# Antibody design against a bacterial HPr family protein

The target was an HPr family phosphocarrier protein, a type of small bacterial protein that relays phosphoryl groups. The site lay mainly on its beta strands, where hydrophobic W, V and C residues sat among charged side chains.

Target sequence: MECEVTVTILNRLGLHARPACRFAQKASEFNADVWLVKDGKRVDGKNILEILTFACPCGSILKVVADGIDADRAVTDLRTLVENRFGELD

The binder was an antibody Fv, with its heavy chain (HC) and light chain (LC) each numbered sequentially.

Starting sequences: VH: QVQLVQSGAEVKKPGSSVKVSCKASGGTLNTYPYSWVRQAPGQGLEWMGGISRYYGTVNYAQKFQGRVTITADESTSTAYMELSSLRSEDTAVYYCARSLRKFVTPSPLEIWGQGTMVTVSS VL: DIQMTQSPSTLSASVGDRVTITCRASQSISKYLAWYQQKPGKAPKLLIYKASKLQSGVPSRFSGSGSGTEFTLTISSLQPDDFATYYCQQYYNYPLTFGGGTKVEIK

Here is the predicted structure of the unmutated complex.
Amino acid sequence: MECEVTVTILNRLGLHARPACRFAQKASEFNADVWLVKDGKRVDGKNILEILTFACPCGSILKVVADGIDADRAVTDLRTLVENRFGELD
Amino acid sequence: QVQLVQSGAEVKKPGSSVKVSCKASGGTLNTYPYSWVRQAPGQGLEWMGGISRYYGTVNYAQKFQGRVTITADESTSTAYMELSSLRSEDTAVYYCARSLRKFVTPSPLEIWGQGTMVTVSS
Amino acid sequence: DIQMTQSPSTLSASVGDRVTITCRASQSISKYLAWYQQKPGKAPKLLIYKASKLQSGVPSRFSGSGSGTEFTLTISSLQPDDFATYYCQQYYNYPLTFGGGTKVEIK
């Protein structure tokens, strides 16, 4: 089952090392494959190094895509993480 | 069940163009990316390009840039590949193929058409 | 463009043999590698994606391994239906590129 949600990066510094790490850690809790997709390009959402190659400043709009048995739960929880600024105050 | 049915074989003269069609039964042309792959007689597979209607993008292999045009008509569920300025080296079977995944590109090619033989000779 | 180098180009084997085909990428492609089987006059058939995941309906004697730049397709016990040409393909970046193919023939 392939699911997607659209998210906006709200962190002032964008998708930098700490948010990338938190995203990958959360994504790894799911059996589904997880990707971040922007402008027709993708990175593995469980791989911190790939995520860091993805230029996502504050205000970036991208998709969280998951495929697998728990894909619906994965995109829901990951959307919440992104929208809560990965636990950062700014 | 999705099937890809391609137009019939064609014989073309050097310098002309060919337009091969690929009708996608099952109505996935707007969500899945589609690719065109060719195979010259006795040779390997060569990706030419692909289209994603979902993302509104077209990608071409550099070798074919400027000679190939890939389009899709959602009203007829048909993808097209047009190759211009044909040469004898363009003699090949041309396949359309649908990607495995909808939202993640690039992805593997899951469903293939039967192929269309294009022969370029004087 | 990412070049895919496949070896051997031709392989002779008998029914029951273990067959190994290798594919090397000119740069890391992570796990974004697919294997296809093609019989004469037919379209290719997807066997394996994500380097090691079997496509639905593919017999379990087929397996894939590898990541980064080196990948292997293995047929644990060759069957008559397996005499064909095999292609690897990277789908890490556009343009998609295939290996040159490995023809598996009857010994």
């Amino acid at each position: 089952m392939e699911c997607e949600v659209t998210v906006t990066i709200l962190n002032r510094l964008g998708l930098h090392a700490r948010p990338a790490c938190r995203f990958a850690q959360k994504a790894s809790e799911f059996n589904a494959d997880v990707w971040l997709v922007k402008d027709g390009k993708r990175v593995d959402g469980k791989n911190i190094l790939e995520i860091l190659t993805f230029a996502c400043p504050c205000g970036s709009i991208l998709k969280v895509v998951a495929d697998g048995i728990d894909a619906d739960r994965a995109v829901t929880d990951l959307r919440t993480l992104v929208e809560n600024r990965f636990g950062e105050l700014d | 069940q999705v099937q890809l049915v391609q137009s019939g074989a064609e014989v073309k003269k050097p310098g002309s163009s060919v337009k091969v069609s690929c009708k996608a039964s099952g109505g996935t042309l707007n969500t899945y990316p589609y690719s065109w792959v060719r195979q010259a007689p006795g040779q390997g597979l060569e990706w030419m390009g692909g289209i994603s209607r979902y993302y509104g993008t077209v990608n071409y292999a550099q070798k074919f840039q400027g000679r190939v045009t890939i389009t899709a008509d959602e009203s007829t569920s048909t993808a097209y590949m047009e190759l211009s300025s044909l040469r004898s080296e363009d003699t090949a079977v041309y396949y359309c193929a649908r990607s495995l995944r909808k939202f993640v590109t690039p992805s593997p090619l899951e469903i293939w058409g039967q192929g269309t033989m294009v022969t370029v000779s004087s | 463009d990412i070049q895919m180098t496949q070896s051997p180009s031709t392989l002779s084997a008998s029914v029951g043999d273990r067959v190994t085909i290798t594919c090397r990428a000119s740069q890391s492609i992570s796990k974004y590698l697919a294997w296809y089987q093609q019989k004469p006059g037919k379209a290719p058939k997807l066997l394996i994606y994500k380097a090691s995941k079997l496509q639905s309906g593919v017999p379990s004697r087929f397996s894939g391994s590898g990541s980064g730049t080196e990948f292997t397709l293995t047929i644990s016990s060759l069957q008559p239906d397996d005499f064909a040409t095999y292609y690897c393909q990277q789908y890490y970046n556009y343009p998609l590129t295939f290996g040159g193919g490995t023809k598996v023939e009857i010994k």

All structures and binding effects here were model predictions, not experimental findings. Each design was built on, and compared with, the best one so far, called the template.

## Design 1

HC P106 in CDR-H3, whose backbone hydrogen-bonded to target R42, was changed to G. The variant was predicted to associate far less readily than the template. No reliable pose emerged, perhaps because the loop needed proline's rigid ring to hold its shape.

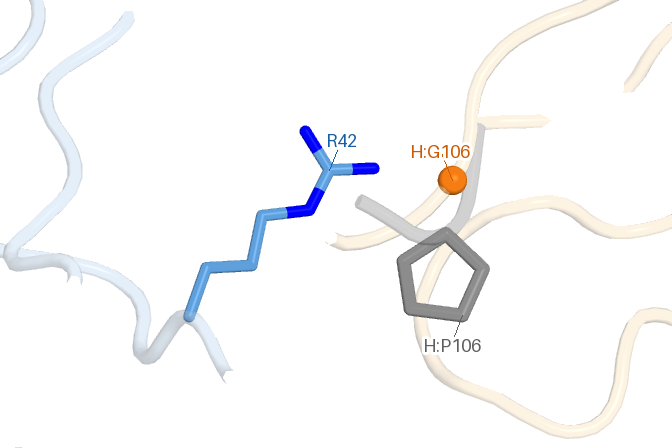
HC P to G at position 106 near target R42, with the old side chain gray, the new orange and target residues blue. Only one of the repeated predictions is pictured each time, with dashes for its possible hydrogen bonds; the text follows the consensus of the predictions, so the two can differ.

## Design 2

The changes were Y to V at HC position 55 (CDR-H2) and K to R at LC position 53 (CDR-L2). Y55 had rested against target V37 and K63, while K53 had no lasting contact. The binder showed a gain in predicted affinity and became the template.

HC V55 made no stable contact, but LC R53 formed a salt bridge with target D33, and LC S30 hydrogen-bonded to target E50. Arginine's longer reach plausibly helped, though neither change was tested alone.

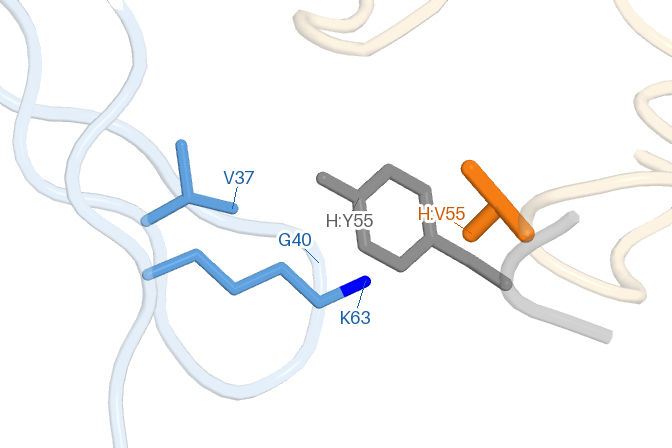
HC Y to V at position 55, with target V37, G40 and K63.

## Design 3

This design combined R to L at HC position 101 (CDR-H3), P to D at HC position 106 and Y to D at LC position 92 (CDR-L3). R101 had lain against target E2 and W35 and formed salt bridges with D33 and D67. P106 had grazed target R42, and the Y92 backbone had hydrogen-bonded to it. Modelled binding was reduced.

HC L101 contacted target E2, W35 and D67, and HC D106 formed a salt bridge with R42. However, LC position 92 lost its hydrogen bond and several other contacts disappeared, which may have outweighed the new charge pair.

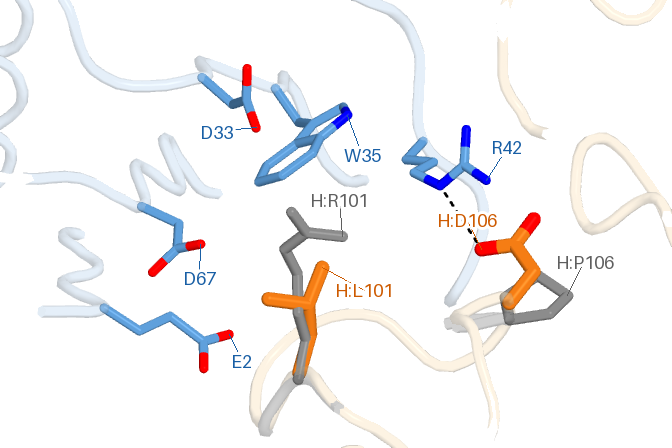
HC R to L at position 101 and P to D at 106, with target E2, D33, W35, R42 and D67.

## Design 4

Three HC changes were made: Y to H at position 54, V to E at 55 and R to L at 101. Y54 had hydrogen-bonded to target E4 and K63, V55 had no regular partner, and R101 had paired with target D33 and D67. Predicted affinity moved upward, and all three were carried forward.

HC H54 kept both hydrogen bonds, E55 stayed free, and L101 lay against target E2, W35 and D67. The HC T105 backbone gained a hydrogen bond to target R42. No single change could be credited, but the R101 salt bridges appeared dispensable.

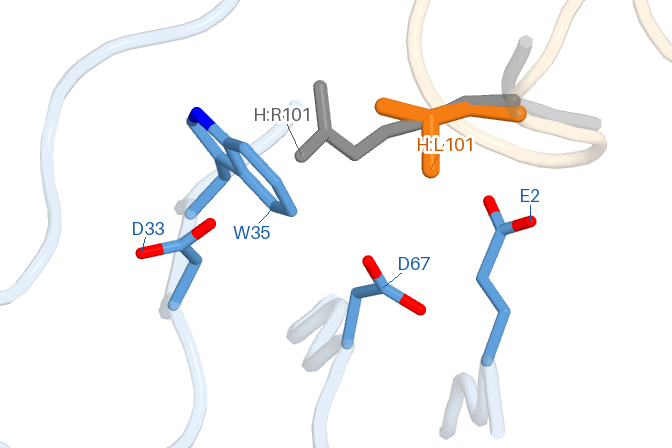
HC R to L at position 101, with target E2, D33, W35 and D67.

## Design 5

HC P106, only lightly touching target R42, was changed to L. The model rated this a much weaker hit than the template and found no dependable pose. With both glycine and leucine faring badly, proline's backbone constraint probably mattered more than its hydrophobicity.

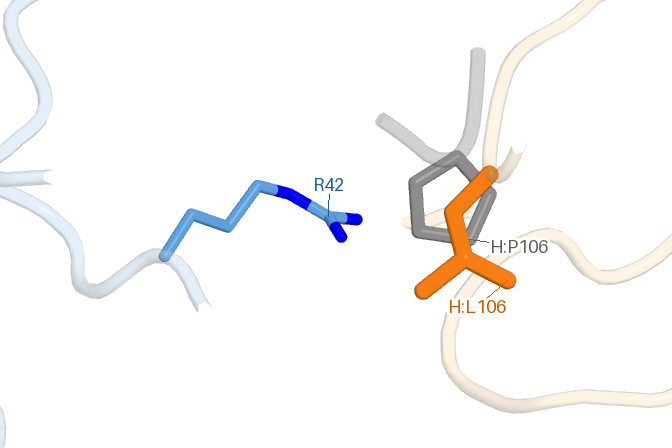
HC P to L at position 106, overlaid on the template's pose, with target R42.

## Design 6

The change was F to R at HC position 103 in CDR-H3. F103 had nestled against target E2, C3, E4 and V65, with a backbone hydrogen bond to E2. The variant was expected to associate far less readily.

HC R103 formed a salt bridge with target E4 but no longer reached C3 or V65. The pose shifted, and HC H54 lost its bond to E4. A charge pair seemed a poor substitute for the ring's nonpolar packing.

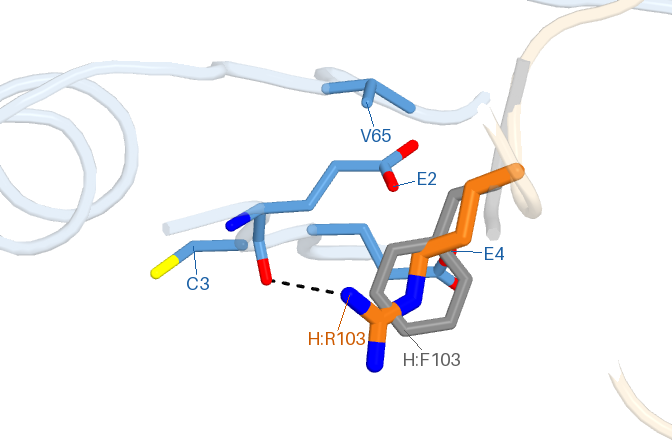
HC F to R at position 103, with target E2, C3, E4 and V65.

## Design 7

F to N at HC position 103 was paired with R to I at LC position 53. F103 had covered the patch around target V65, and R53 had paired with target D33. The binder showed a large loss of computed affinity and had no trustworthy pose. Removing the ring, the charge or both could have been responsible.

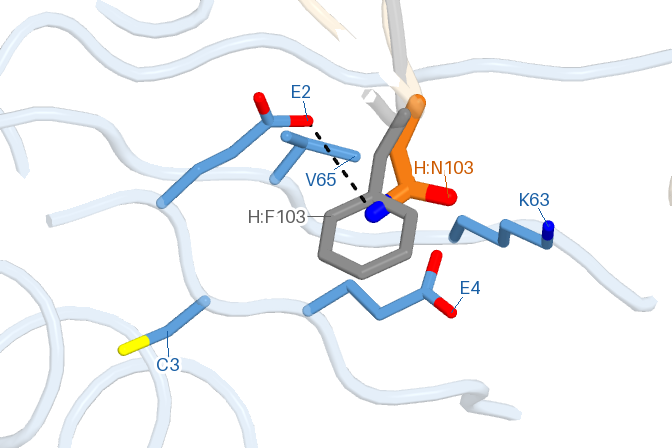
HC F to N at position 103, with target E2, C3, E4, K63 and V65.

## Design 8

The changes were L to N at HC position 101, Y to N at LC position 32 (CDR-L1) and Y to Q at LC position 92. L101 had contacted target E2, W35 and D67. Y32 had hydrogen-bonded to target W35 and leaned on R42, which the Y92 backbone also bound. Predicted binding was reduced.

HC N101 hydrogen-bonded to target E2 and D67, and LC N32 to R42, but both left W35, and LC Q92 lost the backbone bond. The new polar contacts apparently did not repay those losses.

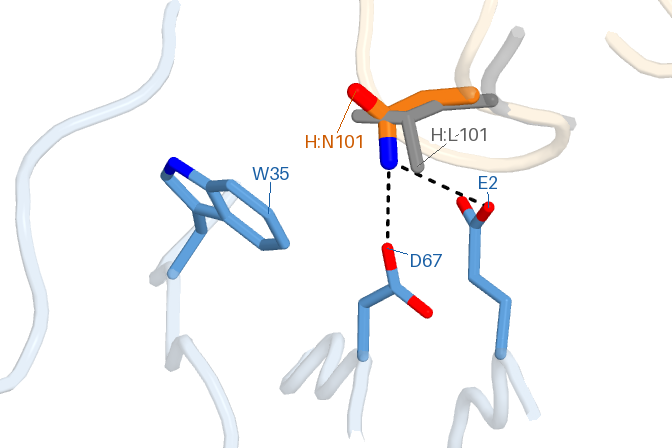
HC L to N at position 101, with target E2, W35 and D67.

## Design 9

HC L101, lying against target E2, W35 and D67, was changed to H. Computed affinity moved upward, and this design became the template.

HC H101 packed only against target W35, while HC H54 lost its bond to K63 and HC V104 left V65. A flat, polar ring may have suited a tryptophan flanked by acids, but the contacts alone did not explain the gain.

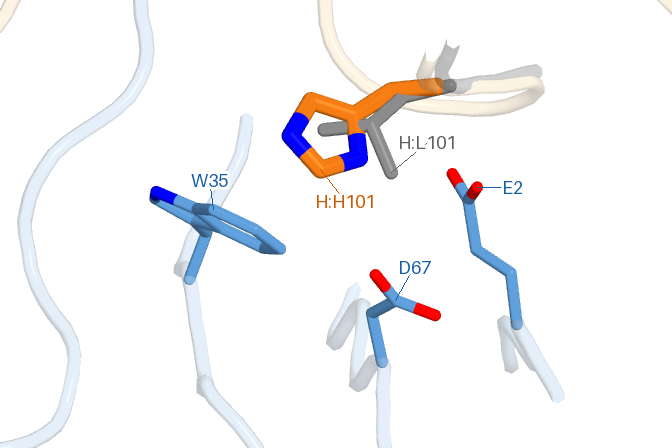
HC L to H at position 101, with target E2, W35 and D67.

## Design 10

LC Y91 in CDR-L3, whose backbone hydrogen-bonded to target R42, was changed to L. This was a far weaker predicted hit. L91 kept that bond, but neighbouring LC Y92 lost its own, suggesting that the tyrosine had helped to position the loop.

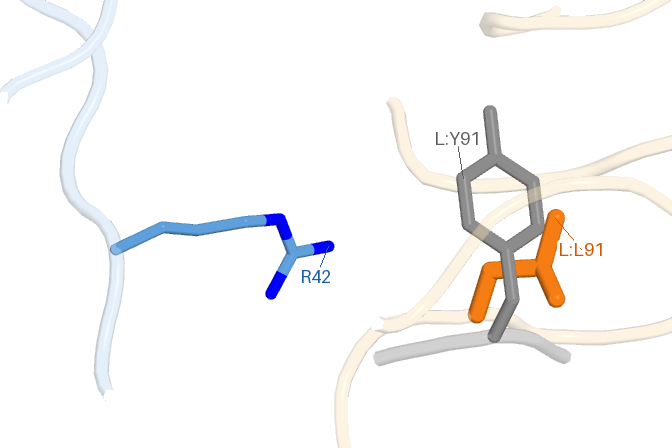
LC Y to L at position 91, with target R42.

## Design 11

Two HC changes were made: H to P at position 54 and L to T at 100. H54 had hydrogen-bonded to target E4, and L100 had brushed E2. The variant was modelled as associating much less readily.

Neither new residue held a contact, and LC K50 lost its salt bridge with target D33. Proline cannot donate a hydrogen bond to E4, which likely contributed.

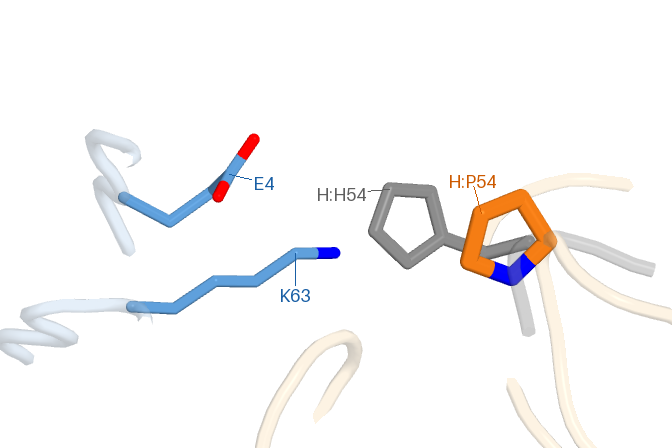
HC H to P at position 54, with target E4 and K63.

## Design 12

The changes were T to Q at HC position 105 and P to R at HC position 106, both residues having just skimmed target R42. The binder showed a steep loss of predicted affinity, with no credible pose. Losing the proline, and placing a positive charge near R42, were both plausible causes.

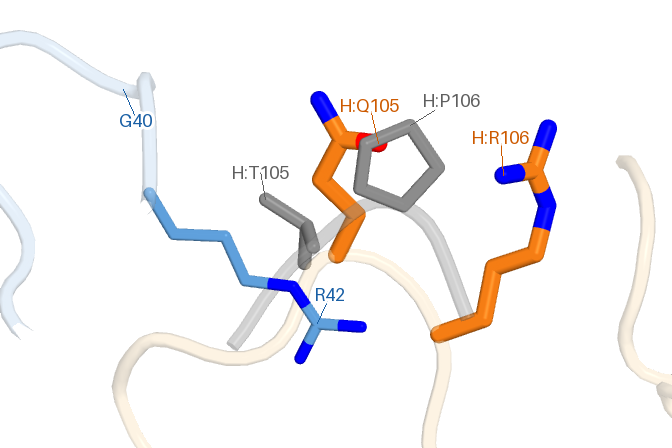
HC T to Q at position 105 and P to R at 106, with target G40 and R42.

## Design 13

F to Y at HC position 103 accompanied Y to P at LC position 92. F103 had packed against target E2, C3, E4 and V65, and the Y92 backbone had bound target R42. Modelled binding was sharply reduced, and the pose was uncertain. The added hydroxyl may have fitted poorly, or proline may have distorted CDR-L3.

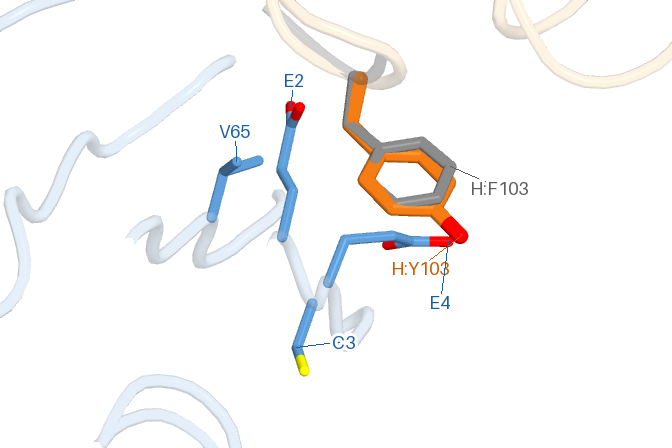
HC F to Y at position 103, with target E2, C3, E4 and V65.

## Design 14

This design combined V to L at HC position 104, S to G at HC position 107 and Y to K at LC position 92. V104 had touched target W35 and R42, S107 had no consistent partner, and the Y92 backbone had bound R42. Expected affinity moved far downward.

HC L104 kept W35 and reached target V65 but left R42. HC G107 stayed free, and LC K92 lost the backbone bond. A looser hold on R42 was a likely cause.

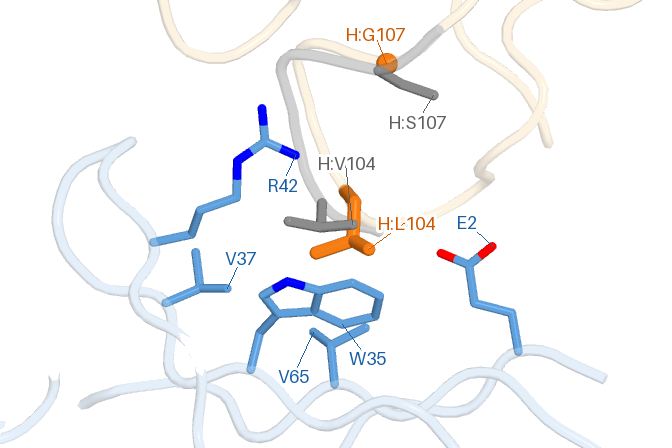
HC V to L at position 104 and S to G at 107, with target E2, W35, V37, R42 and V65.

## Design 15

The changes were F to I at HC position 103, P to Y at HC position 106 and Y to W at LC position 92. F103 had covered target E2, C3, E4 and V65. P106 had grazed target R42, and the Y92 backbone had bound it. The result was a much weaker computed hit.

HC I103 missed target C3, and LC W92 lost the backbone bond. HC Y106 touched target K41 and bound R42 through its backbone, seemingly without compensating. The three effects could not be separated.

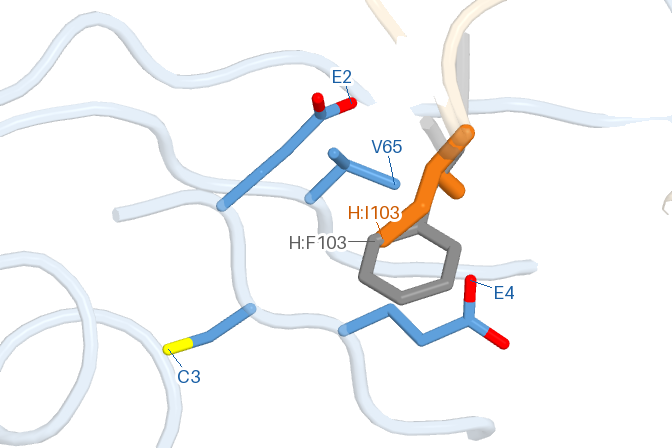
HC F to I at position 103, with target E2, C3, E4 and V65.

## What the predictions favored

Design 9 was best overall, with far better predicted binding than the start and a confidently modelled interface. It carried HC H54, E55 and H101, and LC R53.

Final sequences: VH: QVQLVQSGAEVKKPGSSVKVSCKASGGTLNTYPYSWVRQAPGQGLEWMGGISRHEGTVNYAQKFQGRVTITADESTSTAYMELSSLRSEDTAVYYCARSLHKFVTPSPLEIWGQGTMVTVSS VL: DIQMTQSPSTLSASVGDRVTITCRASQSISKYLAWYQQKPGKAPKLLIYKASRLQSGVPSRFSGSGSGTEFTLTISSLQPDDFATYYCQQYYNYPLTFGGGTKVEIK

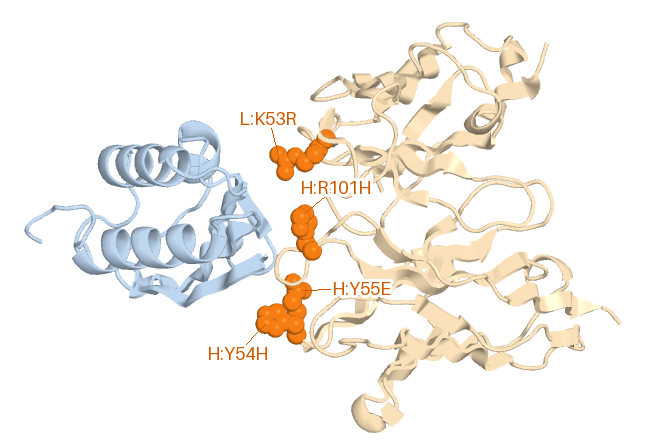
The final complex, with the target pale blue, the binder pale orange and side chains differing from the start as orange spheres.

The predictions favored a CDR-H3 whose backbone, at HC K102 and F103, hydrogen-bonded to target E2. They preferred phenylalanine at HC 103 over target C3 and V65, compact V104 against target W35 and R42, histidine at HC 101 beside W35, and proline at HC 106.

Around this core, they favored a hydrogen-bond donor at HC 54 for target E4, positive side chains at LC 50 and 53 for target D33, and tyrosines at LC 32, 91 and 92 around target R42.

They argued against replacing HC F103, HC P106 or LC Y91, and against trading packing or backbone hydrogen bonds for new charge pairs. Every design that altered LC Y92 also fared worse, although that residue was never changed alone.